Side-chain swaps in a minibinder against a C-type cytochrome

The target was a C-type cytochrome from Hyphomicrobiales.

Target sequence: MADSTSHRARRRLLASVPLLAAALLLPSVQRAPAASLREQIAQCATCHGENGQSQNPDIPSIAGQPKLFVMYQLFFYREGRRKHADMNRIARAMSDADLQAISDHVASLPAPPPATRAIDDPARYRRGAALAEQRFCQSCHNADYSGREQMPRVAGQHEPYLLKALKDYRAGARIGTQAAMAEAVRGLDDAGLGDLAYFLARFRP

Starting binder sequence: MVDLSKYTPEELEDIAFELAMSPSMIKFTIKRIVGRMVKEKGYTREEAEEIVQEILENLKKFEKKVFGVDLKFD

The predicted pose of the binder on its target:
Amino acid sequence: MADSTSHRARRRLLASVPLLAAALLLPSVQRAPAASLREQIAQCATCHGENGQSQNPDIPSIAGQPKLFVMYQLFFYREGRRKHADMNRIARAMSDADLQAISDHVASLPAPPPATRAIDDPARYRRGAALAEQRFCQSCHNADYSGREQMPRVAGQHEPYLLKALKDYRAGARIGTQAAMAEAVRGLDDAGLGDLAYFLARFRP
Amino acid sequence: MVDLSKYTPEELEDIAFELAMSPSMIKFTIKRIVGRMVKEKGYTREEAEEIVQEILENLKKFEKKVFGVDLKFD
């Protein structure tokens, strides 16, 4: 029985090599001194409004957005999976703790009040409502379009922002995001997306 | 262990984030992704389901580590 000597020589070193070295090297990136949460919030407010309610139609209101939605969007911007030059630059500086703290703050802000924008084209409003029903938008975004979890509030958001977002989903330009949104808008032409954006921006409960 | 080499790392990440952004729709999203794996990559349904479960477990770890949340995909 000469089986005990040949196997021992080959089992030496499985445990000692690459995974520990990789783990020890990861934290070598020193962050610049972190702005306080208060300073970061003030920076967000320069574009998104002091209370998270933007006055620029191309910049979304973020007040009262679901925490998990905000965390994922900031993470996607930081990693370059969602593209916007200003938001990519701003998010690139955020640590994981910053994502959590900023998202907690944004979610705690009172959501914008019900839309006060005039419904000056009632036919567009009705077409948008009908499209939203046909595409089951409320099943994910809630009956009042207030959002939950990873699904954003869309009620009362700026119409140009909504339209761009809908077009980005239809085109597949929001990579690594919900295929359900791409499916929801699949086959809609620009007029249909325009009607949805018009309706959602003016949604009245 | 199911062979993941039919996907690039980027494709696996896209699948992971498709799952992550679908919690109220998770069962529908799993069914669609499994069907895609079977149809487009030739996995058996059992293999595709196993891959999706591994992705979900890794996604739970990611969300805990990066976001500090403990989500359940039910």

All structures and binding outcomes described here were computed, not measured.

Trial 1. D14E, M21I and E63A altered three binder contacts: D14 had formed a salt bridge with target R81, M21 had packed against target Y72, F76, Q150 and Q178, and E63 had hydrogen-bonded to target Y72. The predicted verdict was sharply reduced binding. No reliable pose emerged, and no single swap could be blamed.

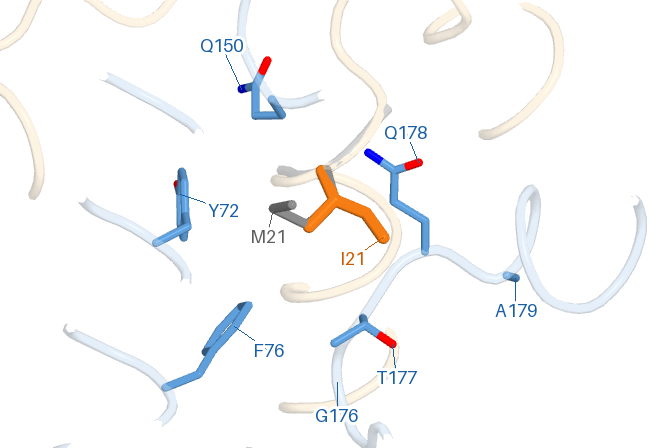
M21I laid onto the parent's pose near target Y72, F76 and Q178, with the old side chain gray, the new one orange and target residues blue. Dashes in these pictures mark polar contacts in a single prediction; the text counts only contacts that most of the models share.

Trial 2. V66N replaced a valine in binder helix 3 that rested on target D96 and hydrogen-bonded through its backbone to target Q100. Introduced alone, it was a major predicted setback. The complex became uncertain, perhaps because a polar amide suited this packing site poorly.

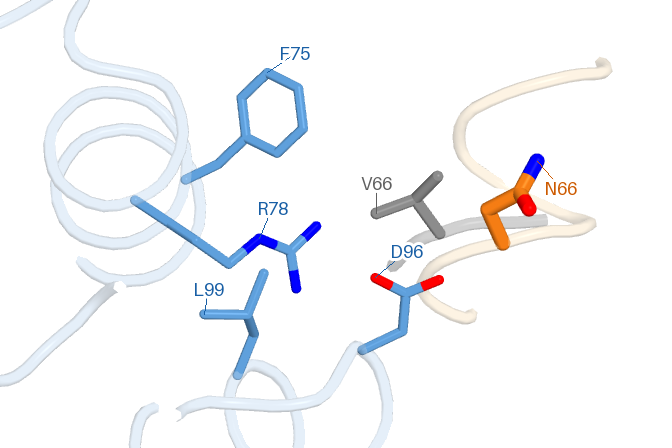
V66N laid onto the parent's pose near target F75, D96 and L99.

Trial 3. E13H, E18N and S22K changed binder residues that had, respectively, paired with target R81, packed on A179 and grazed Q178. Relative to the parent sequence, they were predicted to strongly disfavor complex formation. No dependable pose remained; losing an acidic partner for R81 was one possible cause.

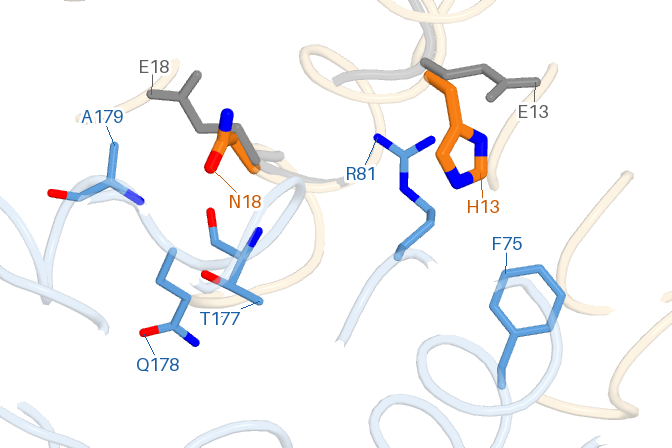
E13H and E18N laid onto the parent's pose near target R81, Q178 and A179.

Trial 4. M21L and F62K replaced the binder methionine lying against target Y72 and F76 and the phenylalanine lying against target F75. The binder ended up binding far worse in the prediction. It could not be placed with confidence. Lysine may have suited the aromatic surface poorly, but its effect was not isolated.

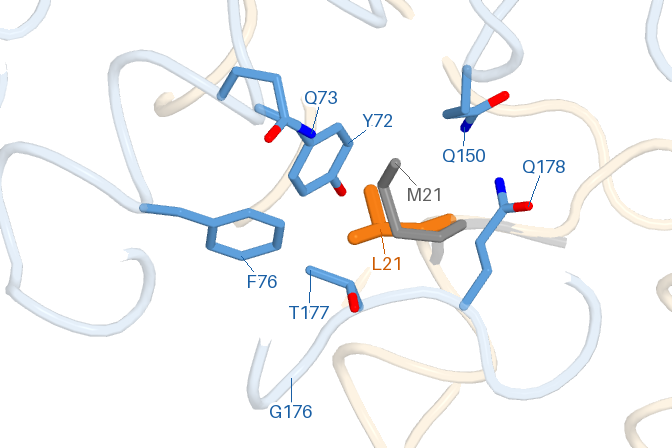
M21L laid onto the parent's pose near target Y72, F76 and Q150.

Trial 5. F67Y added a hydroxyl to a binder ring nestled among target L68, M71, Y72 and F75. With it installed, the design was predicted to be a far inferior binder. No credible pose was found, suggesting that this hydrophobic site lacked room or a partner for the hydroxyl.

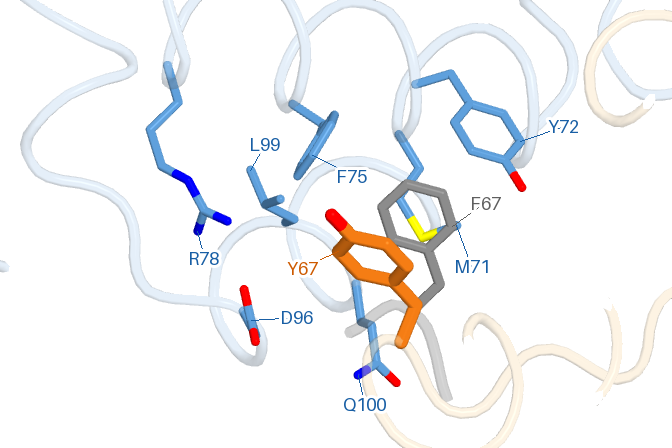
F67Y near target M71, Y72 and F75.

Trial 6. A20P replaced an alanine in binder helix 1 that touched target Y72 and made a backbone hydrogen bond to target Q150. The mutant was expected to bind much less avidly than the parent sequence. Its placement was unresolved; proline, lacking an amide hydrogen, may have distorted the helix.

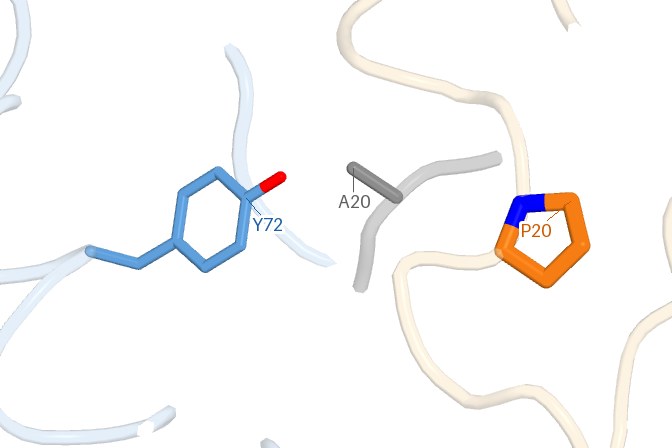
A20P laid onto the parent's pose beside target Y72.

Trial 7. D14Q and A20Y changed the binder aspartate paired with target R81 and the alanine against target Y72. The computed verdict was greatly reduced binding. No trustworthy pose resulted. The lost charge, crowding by tyrosine, or both could have been responsible.

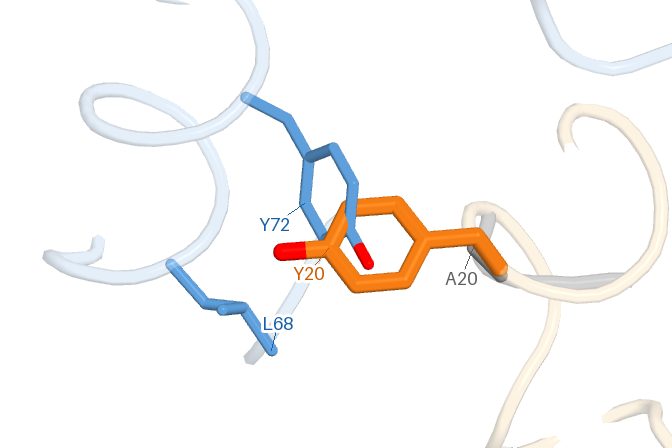
A20Y laid onto the parent's pose near target L68 and Y72.

Trial 8. M21E put an acid at the end of binder helix 1, where methionine had packed against target Y72, F76, Q150 and Q178. It was a predicted improvement for binding and entered the parent sequence. In a shifted pose, E21 lay against target Q178 and A179 and hydrogen-bonded to the backbone of A179 and A180. Binder S22 and S24 gained hydrogen bonds to target E149, while binder P23 left Q150 and F67 left L68. The carboxylate probably helped by accepting bonds from backbone amides, which methionine does poorly.

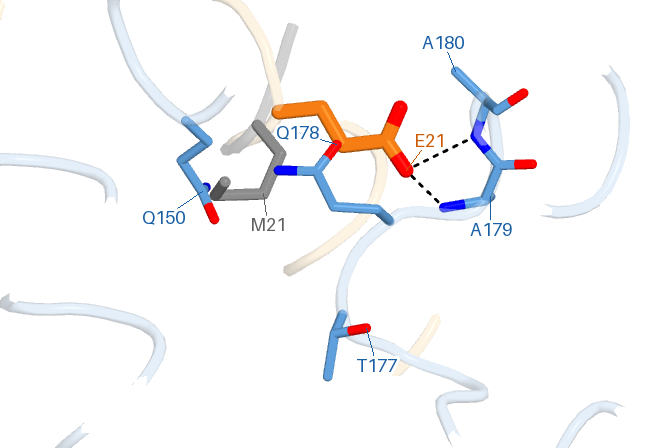
M21E near target Q178, A179 and A180, with the old binder laid onto the new pose.

Trial 9. L59V shortened a residue in binder helix 3 that only grazed target Y72. Relative to the parent sequence, it was predicted to favor complex formation, and it was kept. The pose shifted, but valine also only grazed Y72, so the contacts did not explain the gain.

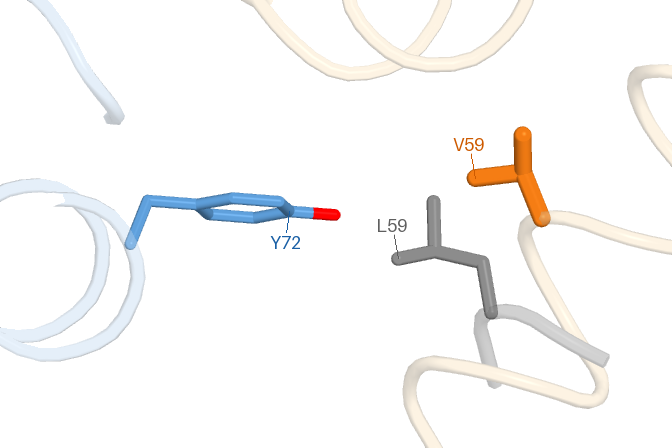
L59V near target Y72.

Trial 10. E21D shortened the binder glutamate, which in the current pose rested on target T177. The binder ended up with far weaker predicted binding. D21 still touched T177, but the pose moved: binder F62 lost target Y72 and V66 lost F75, while F62 gained target L24 and binder L4 gained L13. The acid's reach, and not just its charge, apparently mattered.

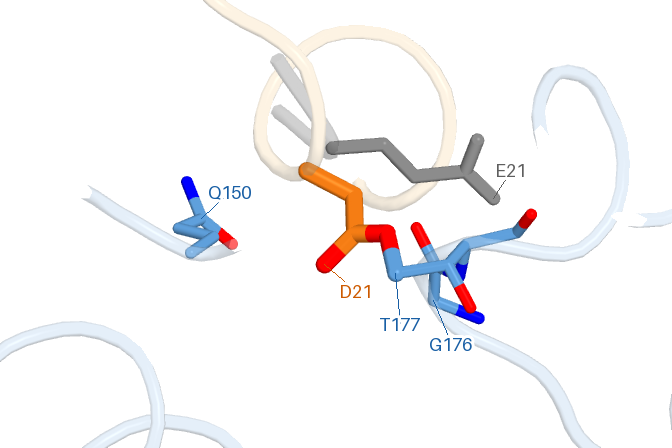
E21D near target Q150, G176 and T177, with the old binder laid onto the new pose.

Trial 11. E10A and F17K changed two residues in binder helix 1. E10 had no stable contact, whereas F17 packed against target Y72, F75, F76 and R81. With both installed, the design was modelled as a much poorer binder. No reliable pose remained. Placing lysine among aromatic rings and beside an arginine was the likelier cause, though it was not tested alone.

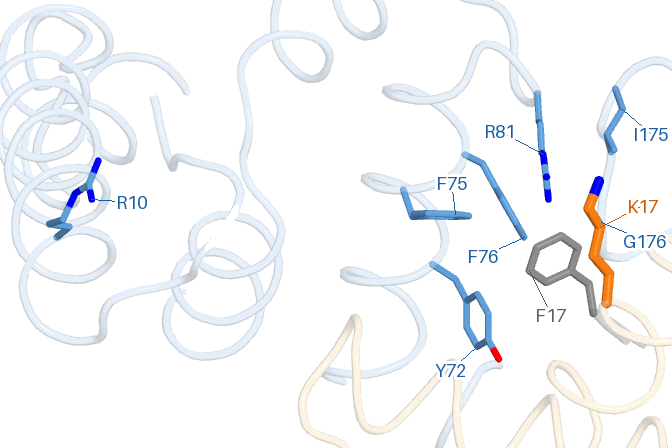
F17K near target Y72, F75, F76 and R81.

Trial 12. L71V and F73Y lay in the binder's C-terminal loop, where L71 touched target L68 and F73 had no lasting contact. The mutant was expected to bind more avidly than the parent sequence, and both swaps were retained. The pose shifted, V71 still touched L68 and Y73 made no stable contact, leaving the gain unexplained.

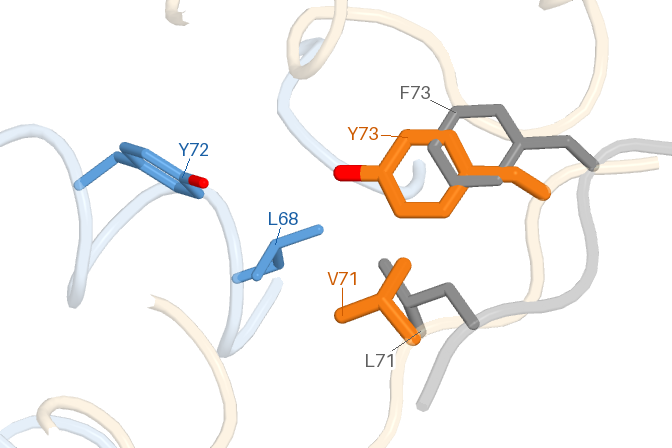
L71V and F73Y, with target L68 and Y72.

Trial 13. F17L and V59I replaced the binder ring lying against target Y72, F75, F76 and R81 and the valine grazing Y72. The predicted verdict was reduced binding. In a shifted pose, L17 touched target F76, R81 and G176 but not Y72 or F75, and binder A20 also lost Y72. I59 still only grazed it. Leucine probably covered the aromatic patch less fully, although V59I may have contributed.

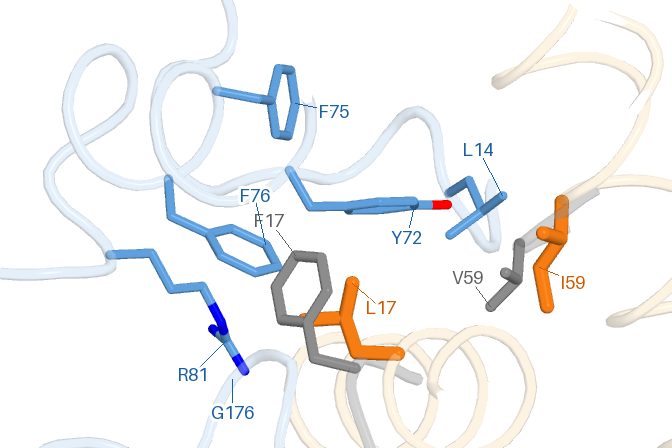
F17L and V59I near target Y72, F75, F76 and R81.

Trial 14. D74E lengthened the binder's last residue, which had no stable target contact. It was a neutral change for predicted binding and was not adopted. E74 likewise stayed off the interface, plausibly explaining the tie, although the pose shifted and binder S24 lost its hydrogen bond to target R148.

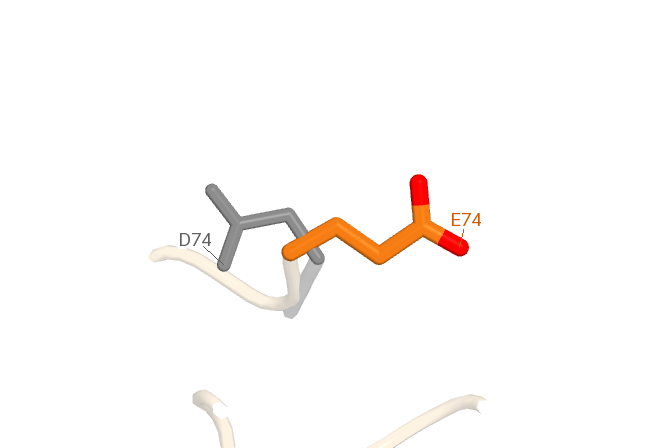
D74E, with no target residue close enough to be drawn.

Trial 15. S24H replaced a binder loop serine that hydrogen-bonded to target R148 and E149. Relative to the parent sequence, it seemed to leave predicted complex formation unaffected, and serine was retained. In a shifted pose, histidine kept the bonds to E149, packed on R148 and bonded to the backbone of target S139, apparently an even exchange.

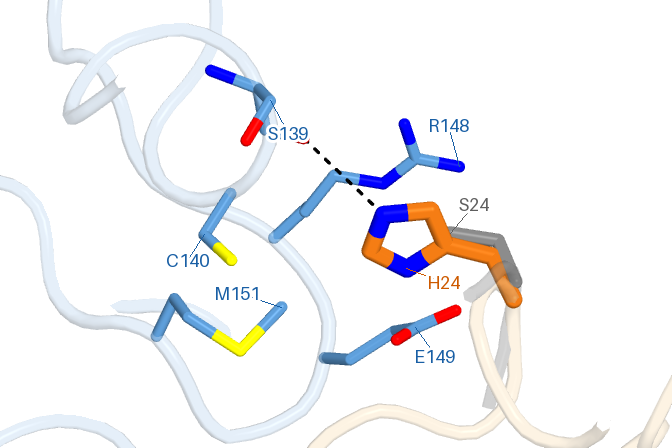
S24H near target S139, R148 and E149.

Trial 16. S22V, L56I and V69A were made together. Binder S22 had packed on target M151, L56 had no steady contact, and V69 had brushed target K67. The binder ended up binding better in the prediction, and all three were carried forward. V22 stayed on M151, I56 remained off the interface and A69 brushed target M71. Binder E21 gained packing on target A180 and a hydrogen bond to the M181 backbone, while A20 lost Y72. Valine may have suited the nonpolar M151 better, but no swap could be credited alone.

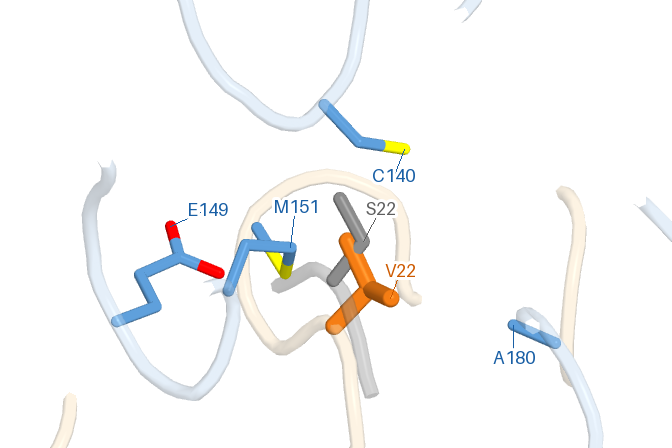
S22V near target C140, E149, M151 and A180.

Trial 17. P9L, E50W and F62V changed a binder proline grazing target L19, a glutamate without stable contacts, and the ring packed against target L24, Y72 and F75. With these installed, the design was predicted to be an inferior binder. W50 reached target R11 and L14, but L9 and V62 made no lasting contact, and binder F17 traded Y72 for T177. The lost aromatic packing may have outweighed the tryptophan's new contacts.

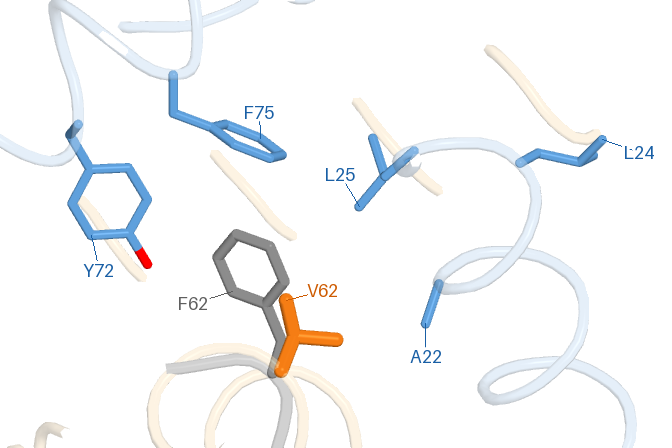
F62V near target L24, Y72 and F75.

Trial 18. F62L and V71T replaced the same binder ring and the valine resting on target L68. The mutant was expected to bind far less avidly than the parent sequence. L62 kept only F75, and the more polar T71 lost L68. Reduced hydrophobic packing at either site could have explained the decline.

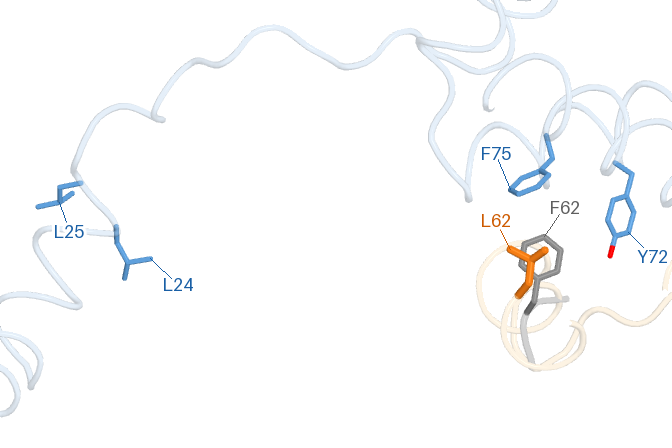
F62L near target L24, Y72 and F75.

The best design came from trial 16 and carried M21E, S22V, L56I, L59V, V69A, L71V and F73Y. It had a confidently modelled interface and was predicted to bind far better than the starting binder.

Final binder sequence: MVDLSKYTPEELEDIAFELAEVPSMIKFTIKRIVGRMVKEKGYTREEAEEIVQEIIENVKKFEKKVFGADVKYD

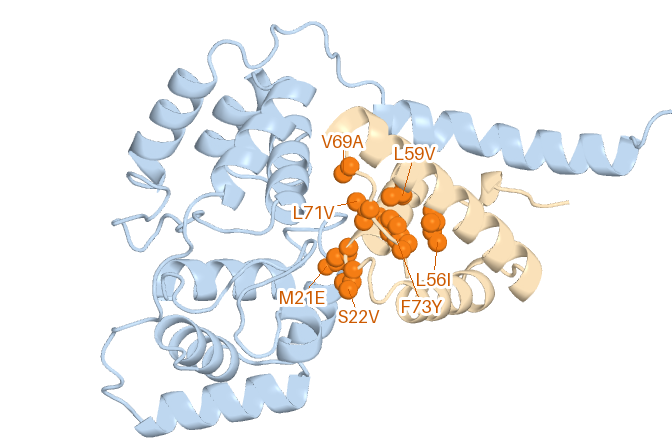
The final complex, with the target pale blue, the binder pale orange and side chains differing from the start as orange spheres.

Overall, the predictions favored phenylalanines at binder positions 17, 62 and 67, covering the target's hydrophobic patch around Y72 and F75. Binder E63 hydrogen-bonded to Y72, and the acids E13 and D14 paired with target R81, although these were only changed alongside other residues. At binder position 21, the predictions favored glutamate, which reached the backbone of target A179 to M181. They also supported a small alanine at 20, valine at 22 against target M151, a hydrogen-bonding serine or histidine at 24 facing target E149, and nonpolar valines at 66 and 71.

The predictions argued against tyrosine at 67, asparagine at 66, proline at 20 and aspartate at 21, each tested alone. Combined swaps also counseled against lysine or smaller aliphatic residues at 17 and 62, a bulky ring at 20 and threonine at 71.